Biochemist: The target is the plasmid mobilization relaxosome protein MobC, from Bacteroidales.

Target sequence: MTTEDKKKGGRPTKKLSEKRSYSVLLKLNTMEYFTLKSKASEAGINKNEFLRMLISESSIKPRVTPEQMREIRQLSGIANNINQIAHRLHTFGISTISTELRMLKLLVDEQLKALKS

Starting binder sequence: NEIKELIEKVIELLEDNIEVLMDLVDEYQELAEDGDGDGEEIEEVKELIFEILESIKEIIEILIELVEAEEEEEEEEEEEEQ

Folding the sequences together gives this model.
Amino acid sequence: MTTEDKKKGGRPTKKLSEKRSYSVLLKLNTMEYFTLKSKASEAGINKNEFLRMLISESSIKPRVTPEQMREIRQLSGIANNINQIAHRLHTFGISTISTELRMLKLLVDEQLKALKS
Amino acid sequence: NEIKELIEKVIELLEDNIEVLMDLVDEYQELAEDGDGDGEEIEEVKELIFEILESIKEIIEILIELVEAEEEEEEEEEEEEQ
Repeated sequence: MTTEDKKKGGRPTKKLSEKRSYSVLLKLNTMEYFTLKSKASEAGINKNEFLRMLISESSIKPRVTPEQMREIRQLSGIANNINQIAHRLHTFGISTISTELRMLKLLVDEQLKALKS
Repeated sequence: NEIKELIEKVIELLEDNIEVLMDLVDEYQELAEDGDGDGEEIEEVKELIFEILESIKEIIEILIELVEAEEEEEEEEEEEEQ
């Protein structure tokens, strides 16, 4: 087995799990193409091999979603409302904040439900 | 008067919990925007935010009860002075 058996037919086949049987068409803009070419060259491998290594070795981190941005804004708003209620209690007395406290409890309940889902 | 003092202490506790919430929201935003946090770190911060929000809800419920009790005490004092 010192020489590779090519051109004879009947050469050993890889397991199905190791065979590269699937194709994906990827179109790149100019910047993407030359960035890929540059990075693959720096790594000493061809572009296809570079992409295959990225599948194995990296993960896609999720982008901040519109839902997450809404959560962040709502949470910041809740904290701001609580600060305002505390200030009003020190300034104007307890009777002015009872309705605001109930509204704030409702907002906190809504946010808790959103985080559970 | 004792109820009023307790209300002030509960407000301080609420403010402390708000500060923790603000810090956690800042951490959540940083992890989400940078893309450097893994999914486990983001979920851990969301769990902590959930826990602090539950604590804040309980504190608000206590505060509502104290405010209602203070209102009843003030009504009783006004009736006795008449």

Structural biologist: Every structure and every change in binding discussed here comes from a prediction model's assessment of each variant, not from measurement.

Biochemist: What does I11A, in the binder's first helix, do?

Structural biologist: Computed binding stays about level. I11 rests against the target's A86 and L89, whereas alanine reaches only L89, and the binder's L63 and V67 lose their contacts with target L101 and I94. Isoleucine's extra bulk apparently contributes little here. The starting design remains the parent sequence.

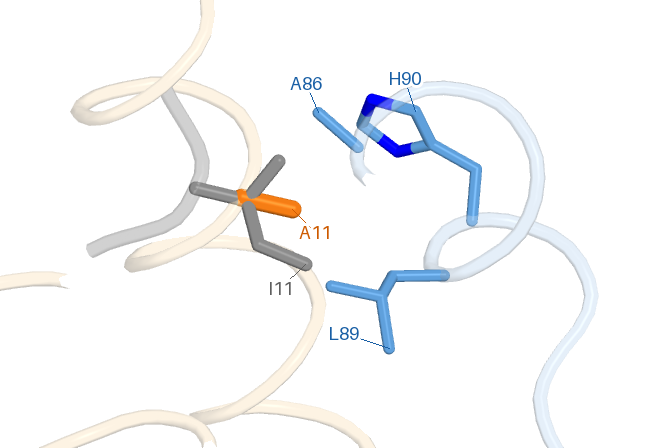
I11A beside target A86, L89 and H90, with the old side chain in gray, the new one in orange and target residues in blue. Throughout, dashed lines are the polar contacts of just the one model drawn; the text counts only contacts that most of the models share.

Biochemist: And I11M, at the same position?

Structural biologist: It is a far better predicted binder. Methionine keeps the target's A86 and L89 and extends to I82 and I85. Nearby, binder K4 picks up target I94 and binder I7 picks up L89. A long, flexible side chain probably follows this hydrophobic surface better than branched isoleucine or short alanine. I11M enters the parent sequence.

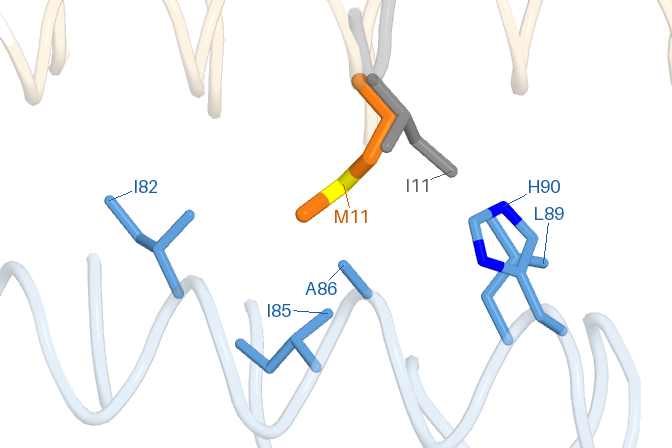
I11M with target I82, I85, A86, L89 and H90.

Biochemist: What about L14V/Y28N, both in the first helix?

Structural biologist: Computed binding drops sharply, and the binder docks differently. Originally, L14 meets the target's I82, while Y28 lies against Q68 and I72 and hydrogen-bonds to E71. In the new arrangement, V14 meets A79 and N28 only grazes distant L89 and I94. The smaller side chains may no longer hold the helix in register, though I can't apportion the loss. Neither is kept.

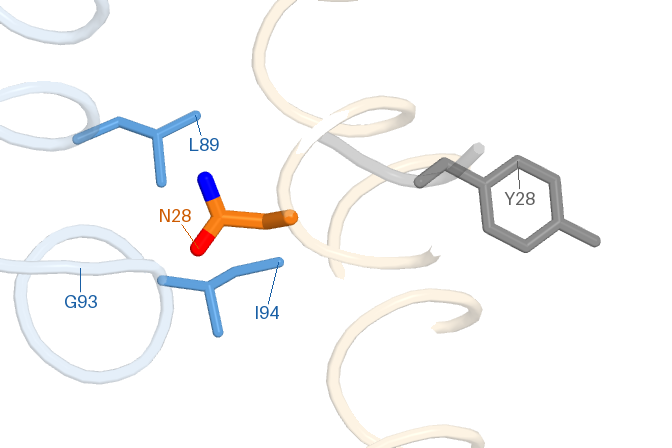
Y28N near target L89, G93 and I94, with the old binder laid onto the new pose.

Biochemist: How does E8F/V25A fare?

Structural biologist: It underperforms badly in silico. In the first helix, E8 hardly reaches the target's L89, while phenylalanine settles against L89 and H90. Farther along, V25 touches target I72 and L75, but alanine retains only L75. Thinner hydrophobic packing there could be costly, or the new ring could be unhelpful despite its contacts. Both are discarded.

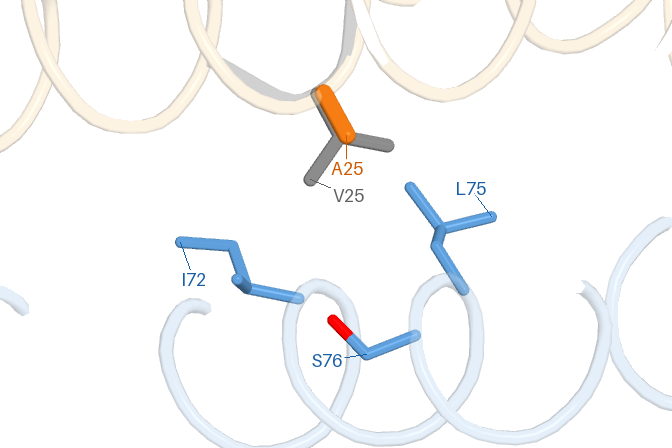
V25A with target I72, L75 and S76.

Biochemist: What happens with A32Q/E61D, one mutation in each helix?

Structural biologist: The pair is expected to hurt considerably. A32 skims the target's R63, V64 and Q68, whereas glutamine leans on Q68 and hydrogen-bonds to it. D61 preserves E61's salt bridge to target K105. Elsewhere, binder Y28 loses Q68 and binder V67 loses S98. Glutamine may intrude on the tyrosine's site, but these contacts don't readily explain so large a drop. The parent sequence is unchanged.

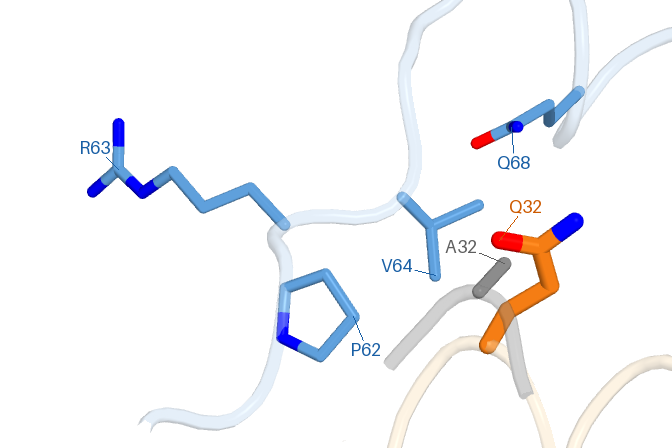
A32Q with target P62, R63, V64 and Q68.

Biochemist: And E68K, in the second helix?

Structural biologist: By the model, it is much less likely to bind. The binder's E68 forms a salt bridge with the target's R102, and with lysine the model cannot place the binder reliably. Replacing an attraction with two neighboring positive charges is a plausible cause. Glutamate stays.

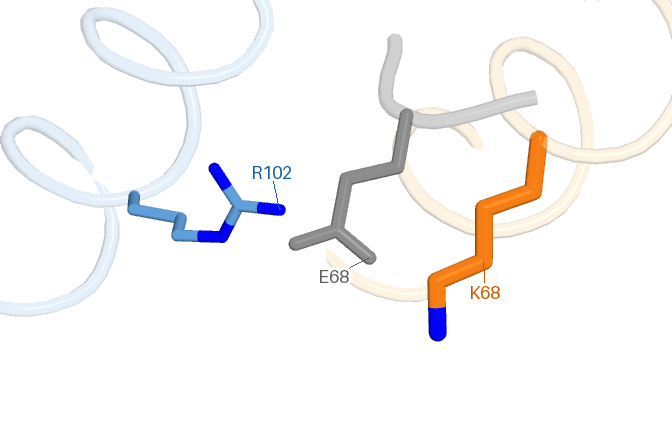
E68K with target R102.

Biochemist: What does M22K do in the first helix?

Structural biologist: It makes no appreciable difference to computed binding. M22 touches the target's S76 and A79, and lysine retains A79, presumably through its hydrocarbon stem. That suggests an interface edge with room for a charge. The parent sequence keeps methionine.

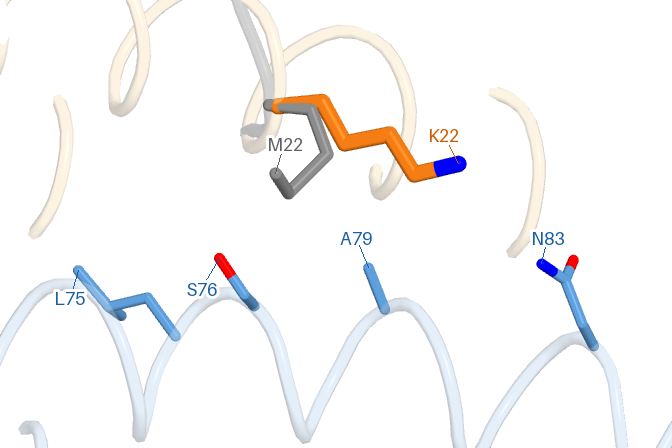
M22K with target L75, S76, A79 and N83.

Biochemist: How about G35P/K46R?

Structural biologist: Computed binding goes up. G35, in the loop between the binder's helices, has no lasting target contact, and proline merely brushes the target's K61. In the second helix, K46 only just reaches target E71 and L115. Arginine forms a salt bridge with E71, lies against L115 and hydrogen-bonds to its backbone. Its broad guanidinium group seems suited to linking those sites, but proline could also help by stiffening the loop, so neither gets sole credit. Both join the parent sequence.

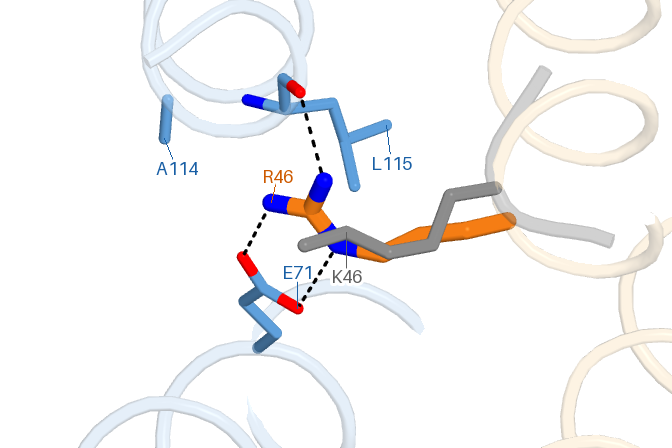
K46R with target E71, A114 and L115.

Biochemist: What comes of E33Q, near the end of the first helix?

Structural biologist: The design performs about the same in silico. Glutamate and glutamine both rest against the target's V64, so the contact probably depends on their similar shape more than on charge. It isn't carried forward.

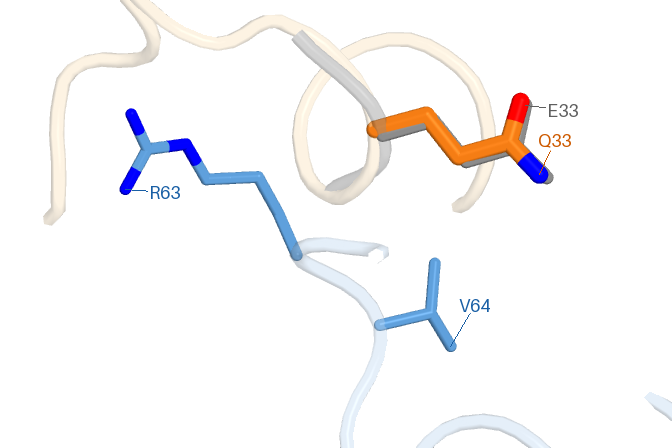
E33Q with target R63 and V64.

Biochemist: What does E68K do now that the parent sequence carries G35P/K46R?

Structural biologist: It is again a far poorer predicted binder. The salt bridge to the target's R102 disappears, and lysine finds no stable partner. Contacts along the first helix also rearrange: binder M11 gives up target I85 and A86 for H90. I infer that the acidic residue helps seat the whole binder, so it stays.

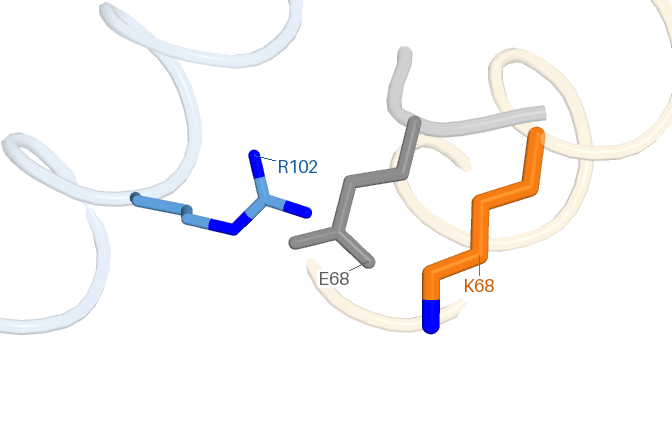
E68K with target R102, in the binder carrying G35P/K46R.

Biochemist: And M11F/I60Y, an aromatic residue in each helix?

Structural biologist: Computed binding falls steeply. In the parent sequence, M11 spans the target's I82, I85, A86 and L89, and I60 sits against L104 and K105. The variant yields no trustworthy arrangement from which to read new contacts. Rigid rings may fit poorly into these spaces, though either mutation alone could be responsible. Neither is kept.

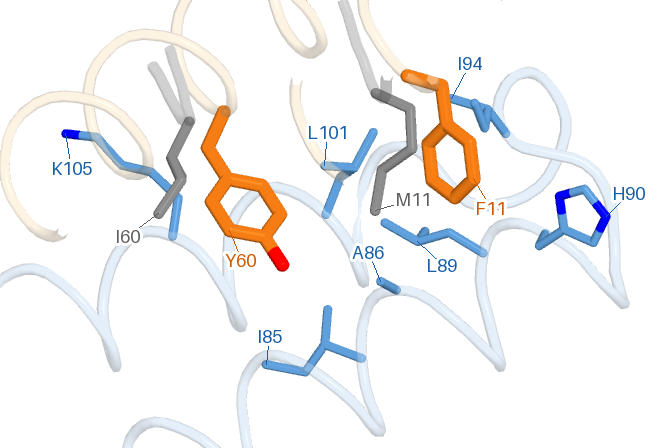
M11F/I60Y with target I85, A86, L89, H90, I94, L101 and K105.

Biochemist: What about L14M/E54F?

Structural biologist: Together they are expected neither to help nor to hurt. Methionine takes over leucine's contact with the target's I82, and in the second helix phenylalanine meets L112 just as glutamate does. Neither reaches a new partner, which may be why the added hydrophobic surface brings nothing. The parent sequence stands.

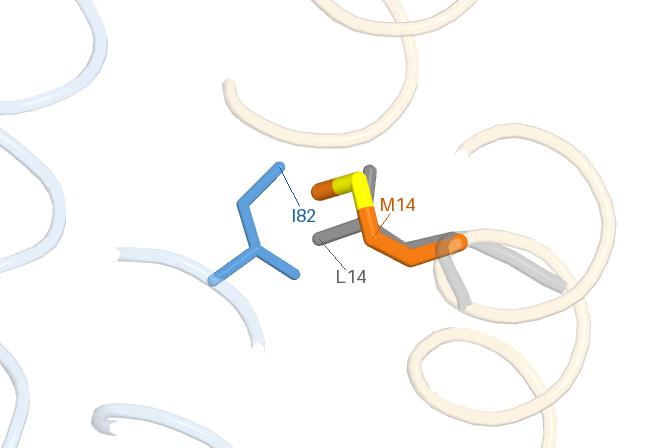
L14M with target I82.

Biochemist: How does Y28L fare?

Structural biologist: It underperforms in silico. Leucine keeps the target's I72 but loses tyrosine's contact with Q68 and its hydrogen bond to E71. The binder also shifts, with its I7 coming off target L89 and I94 and its M11 off I85. Tyrosine's combination of ring and hydroxyl seems to keep the helix aligned, which also fits the design containing Y28N. Tyrosine is retained.

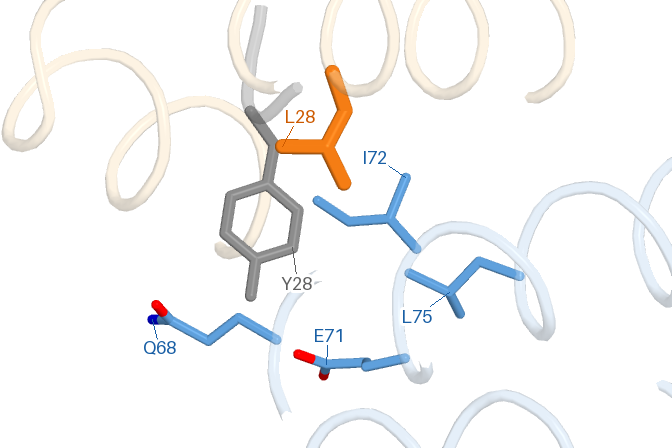
Y28L with target Q68, E71, I72 and L75.

Biochemist: What does G37W do in the binder's loop?

Structural biologist: The design is less likely to bind, by the model. Glycine makes no persistent target contact, and tryptophan only grazes the target's K61, so the contacts don't explain the decline. The loop may need glycine's backbone freedom. G37 remains.

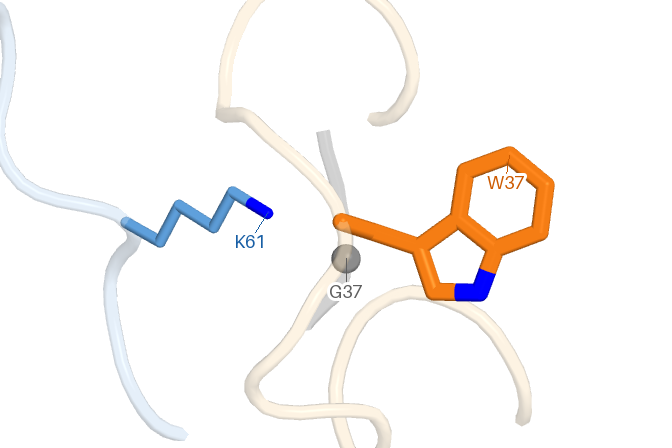
G37W with target K61.

Biochemist: And I18N, midway along the first helix?

Structural biologist: Computed binding rises substantially. I18 lies against the target's A79 and I82. Asparagine keeps both and adds hydrogen bonds to the backbone of A79 and to target N83. Binder I56 also gains contact with I82, while binder M22 loses S76. A polar group among hydrophobic residues can pay off when it finds partners, and this amide appears to have the right reach. I18N goes into the parent sequence.

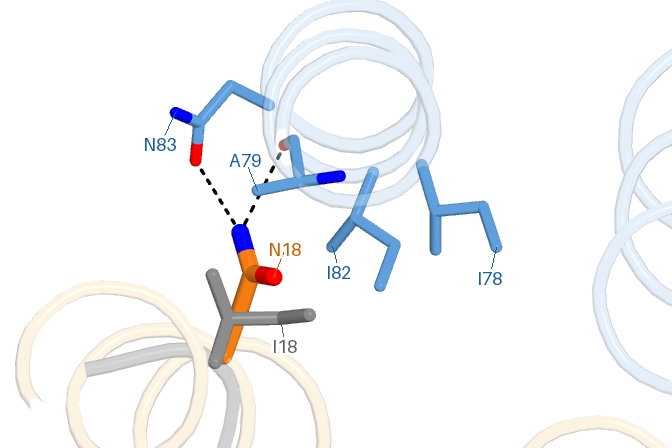
I18N with target I78, A79, I82 and N83.

Biochemist: What happens with M22R/E68D?

Structural biologist: Predicted binding is essentially unchanged. Arginine keeps methionine's contact with the target's A79 and adds hydrogen bonds to that residue's backbone and to N80. Aspartate maintains the salt bridge with target R102, while binder K57 loses L112. Unless the mutations offset each other, binder position 68 seems to depend more on charge than on length. Neither is adopted.

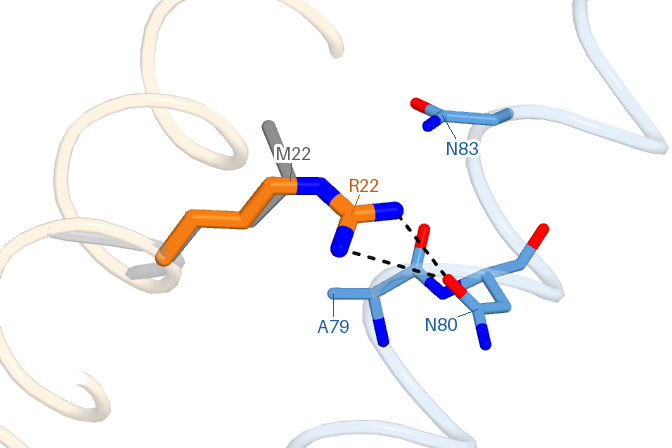
M22R with target A79, N80 and N83.

Biochemist: How about E70I, in the second helix?

Structural biologist: In silico, it is on a par with the parent sequence. E70 touches the target's I94, whereas isoleucine makes no consistent contact despite being hydrophobic. That peripheral contact therefore looks dispensable. The mutation is left out.

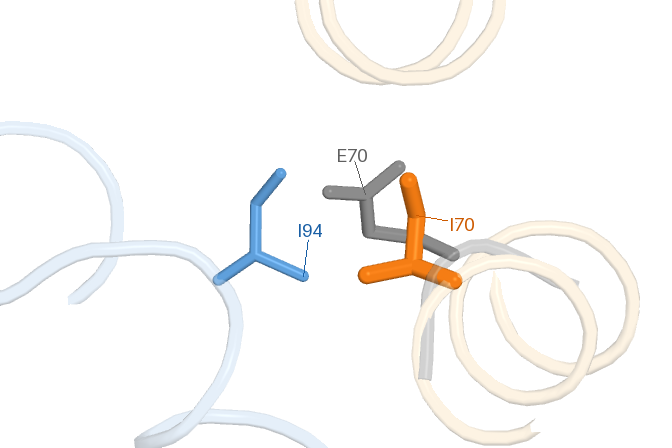
E70I with target I94.

Biochemist: And M22E?

Structural biologist: Computed binding holds steady. Like methionine, glutamate rests on the target's A79, and it adds a hydrogen bond to N83. With lysine and arginine also tolerated, this position is probably exposed enough that new hydrogen bonds offer little over those to water. M22 stays.

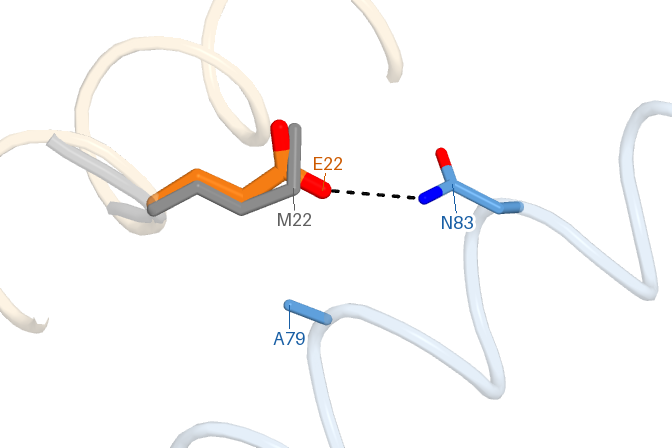
M22E with target A79 and N83.

Biochemist: What does N18H/Y28D do?

Structural biologist: It is expected to hurt severely, and the model finds no dependable placement for the binder. The pair replaces N18, which hydrogen-bonds to the target's A79 and N83, and Y28, which engages Q68, E71 and I72. Histidine may be too bulky for the asparagine's site, and aspartate would bring a negative charge near E71 while removing the ring. Their effects can't be separated, and neither is kept.

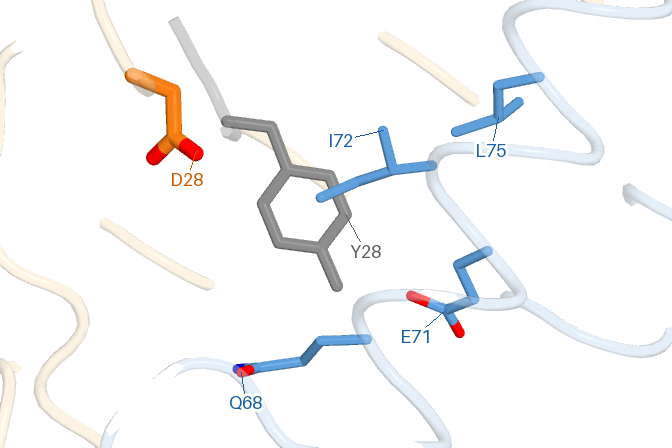
Y28D with target Q68, E71, I72 and L75, the variant laid onto the earlier design's pose.

Biochemist: Which design comes out best overall?

Structural biologist: The one carrying I11M/I18N/G35P/K46R. It is a far better predicted binder than the starting design, and the model is confident of its interface.

Final binder sequence: NEIKELIEKVMELLEDNNEVLMDLVDEYQELAEDPDGDGEEIEEVRELIFEILESIKEIIEILIELVEAEEEEEEEEEEEEQ

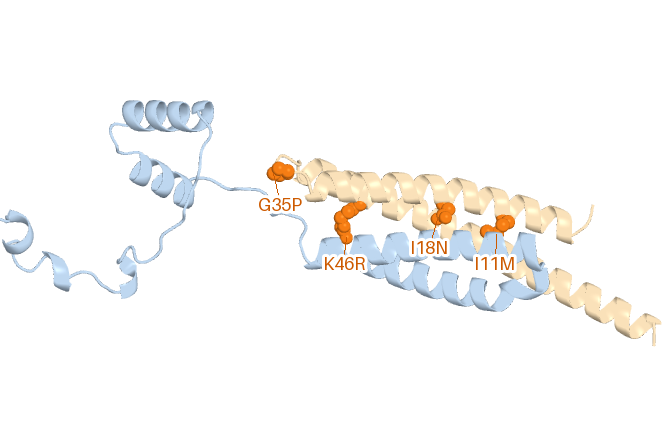
The whole final complex, with the target in pale blue, the binder in pale orange and the side chains that differ from the start as orange spheres.

Biochemist: So what does this target want from a binder?

Structural biologist: The predictions favor two helices covering its hydrophobic helical surface, with well-placed polar anchors. In the binder's first helix, they prefer flexible methionine at 11 for target I85, A86 and L89, a compact amide at 18 for A79 and N83, and tyrosine at 28 for Q68, E71 and I72. Leucine or methionine at 14 covers target I82, and valine at 25 meets L75.

In the second helix, they favor an acidic residue at 68 facing target R102. Arginine at 46, linking target E71 and L115, is favored together with proline at loop position 35. The binder's I49, F50, L53, I60 and I64 supply hydrophobic contact with the target's L75, L101, L104 and L112, and binder K57 pairs with D109, although none of these is varied alone. Binder positions 22, 33 and 70 appear tolerant.

The predictions argue against lysine at binder position 68, replacing Y28, and tryptophan at 37. Evidence from paired mutations also counsels caution about shrinking 14 or 25, enlarging 32, or putting rings at 8, 11, 18 or 60.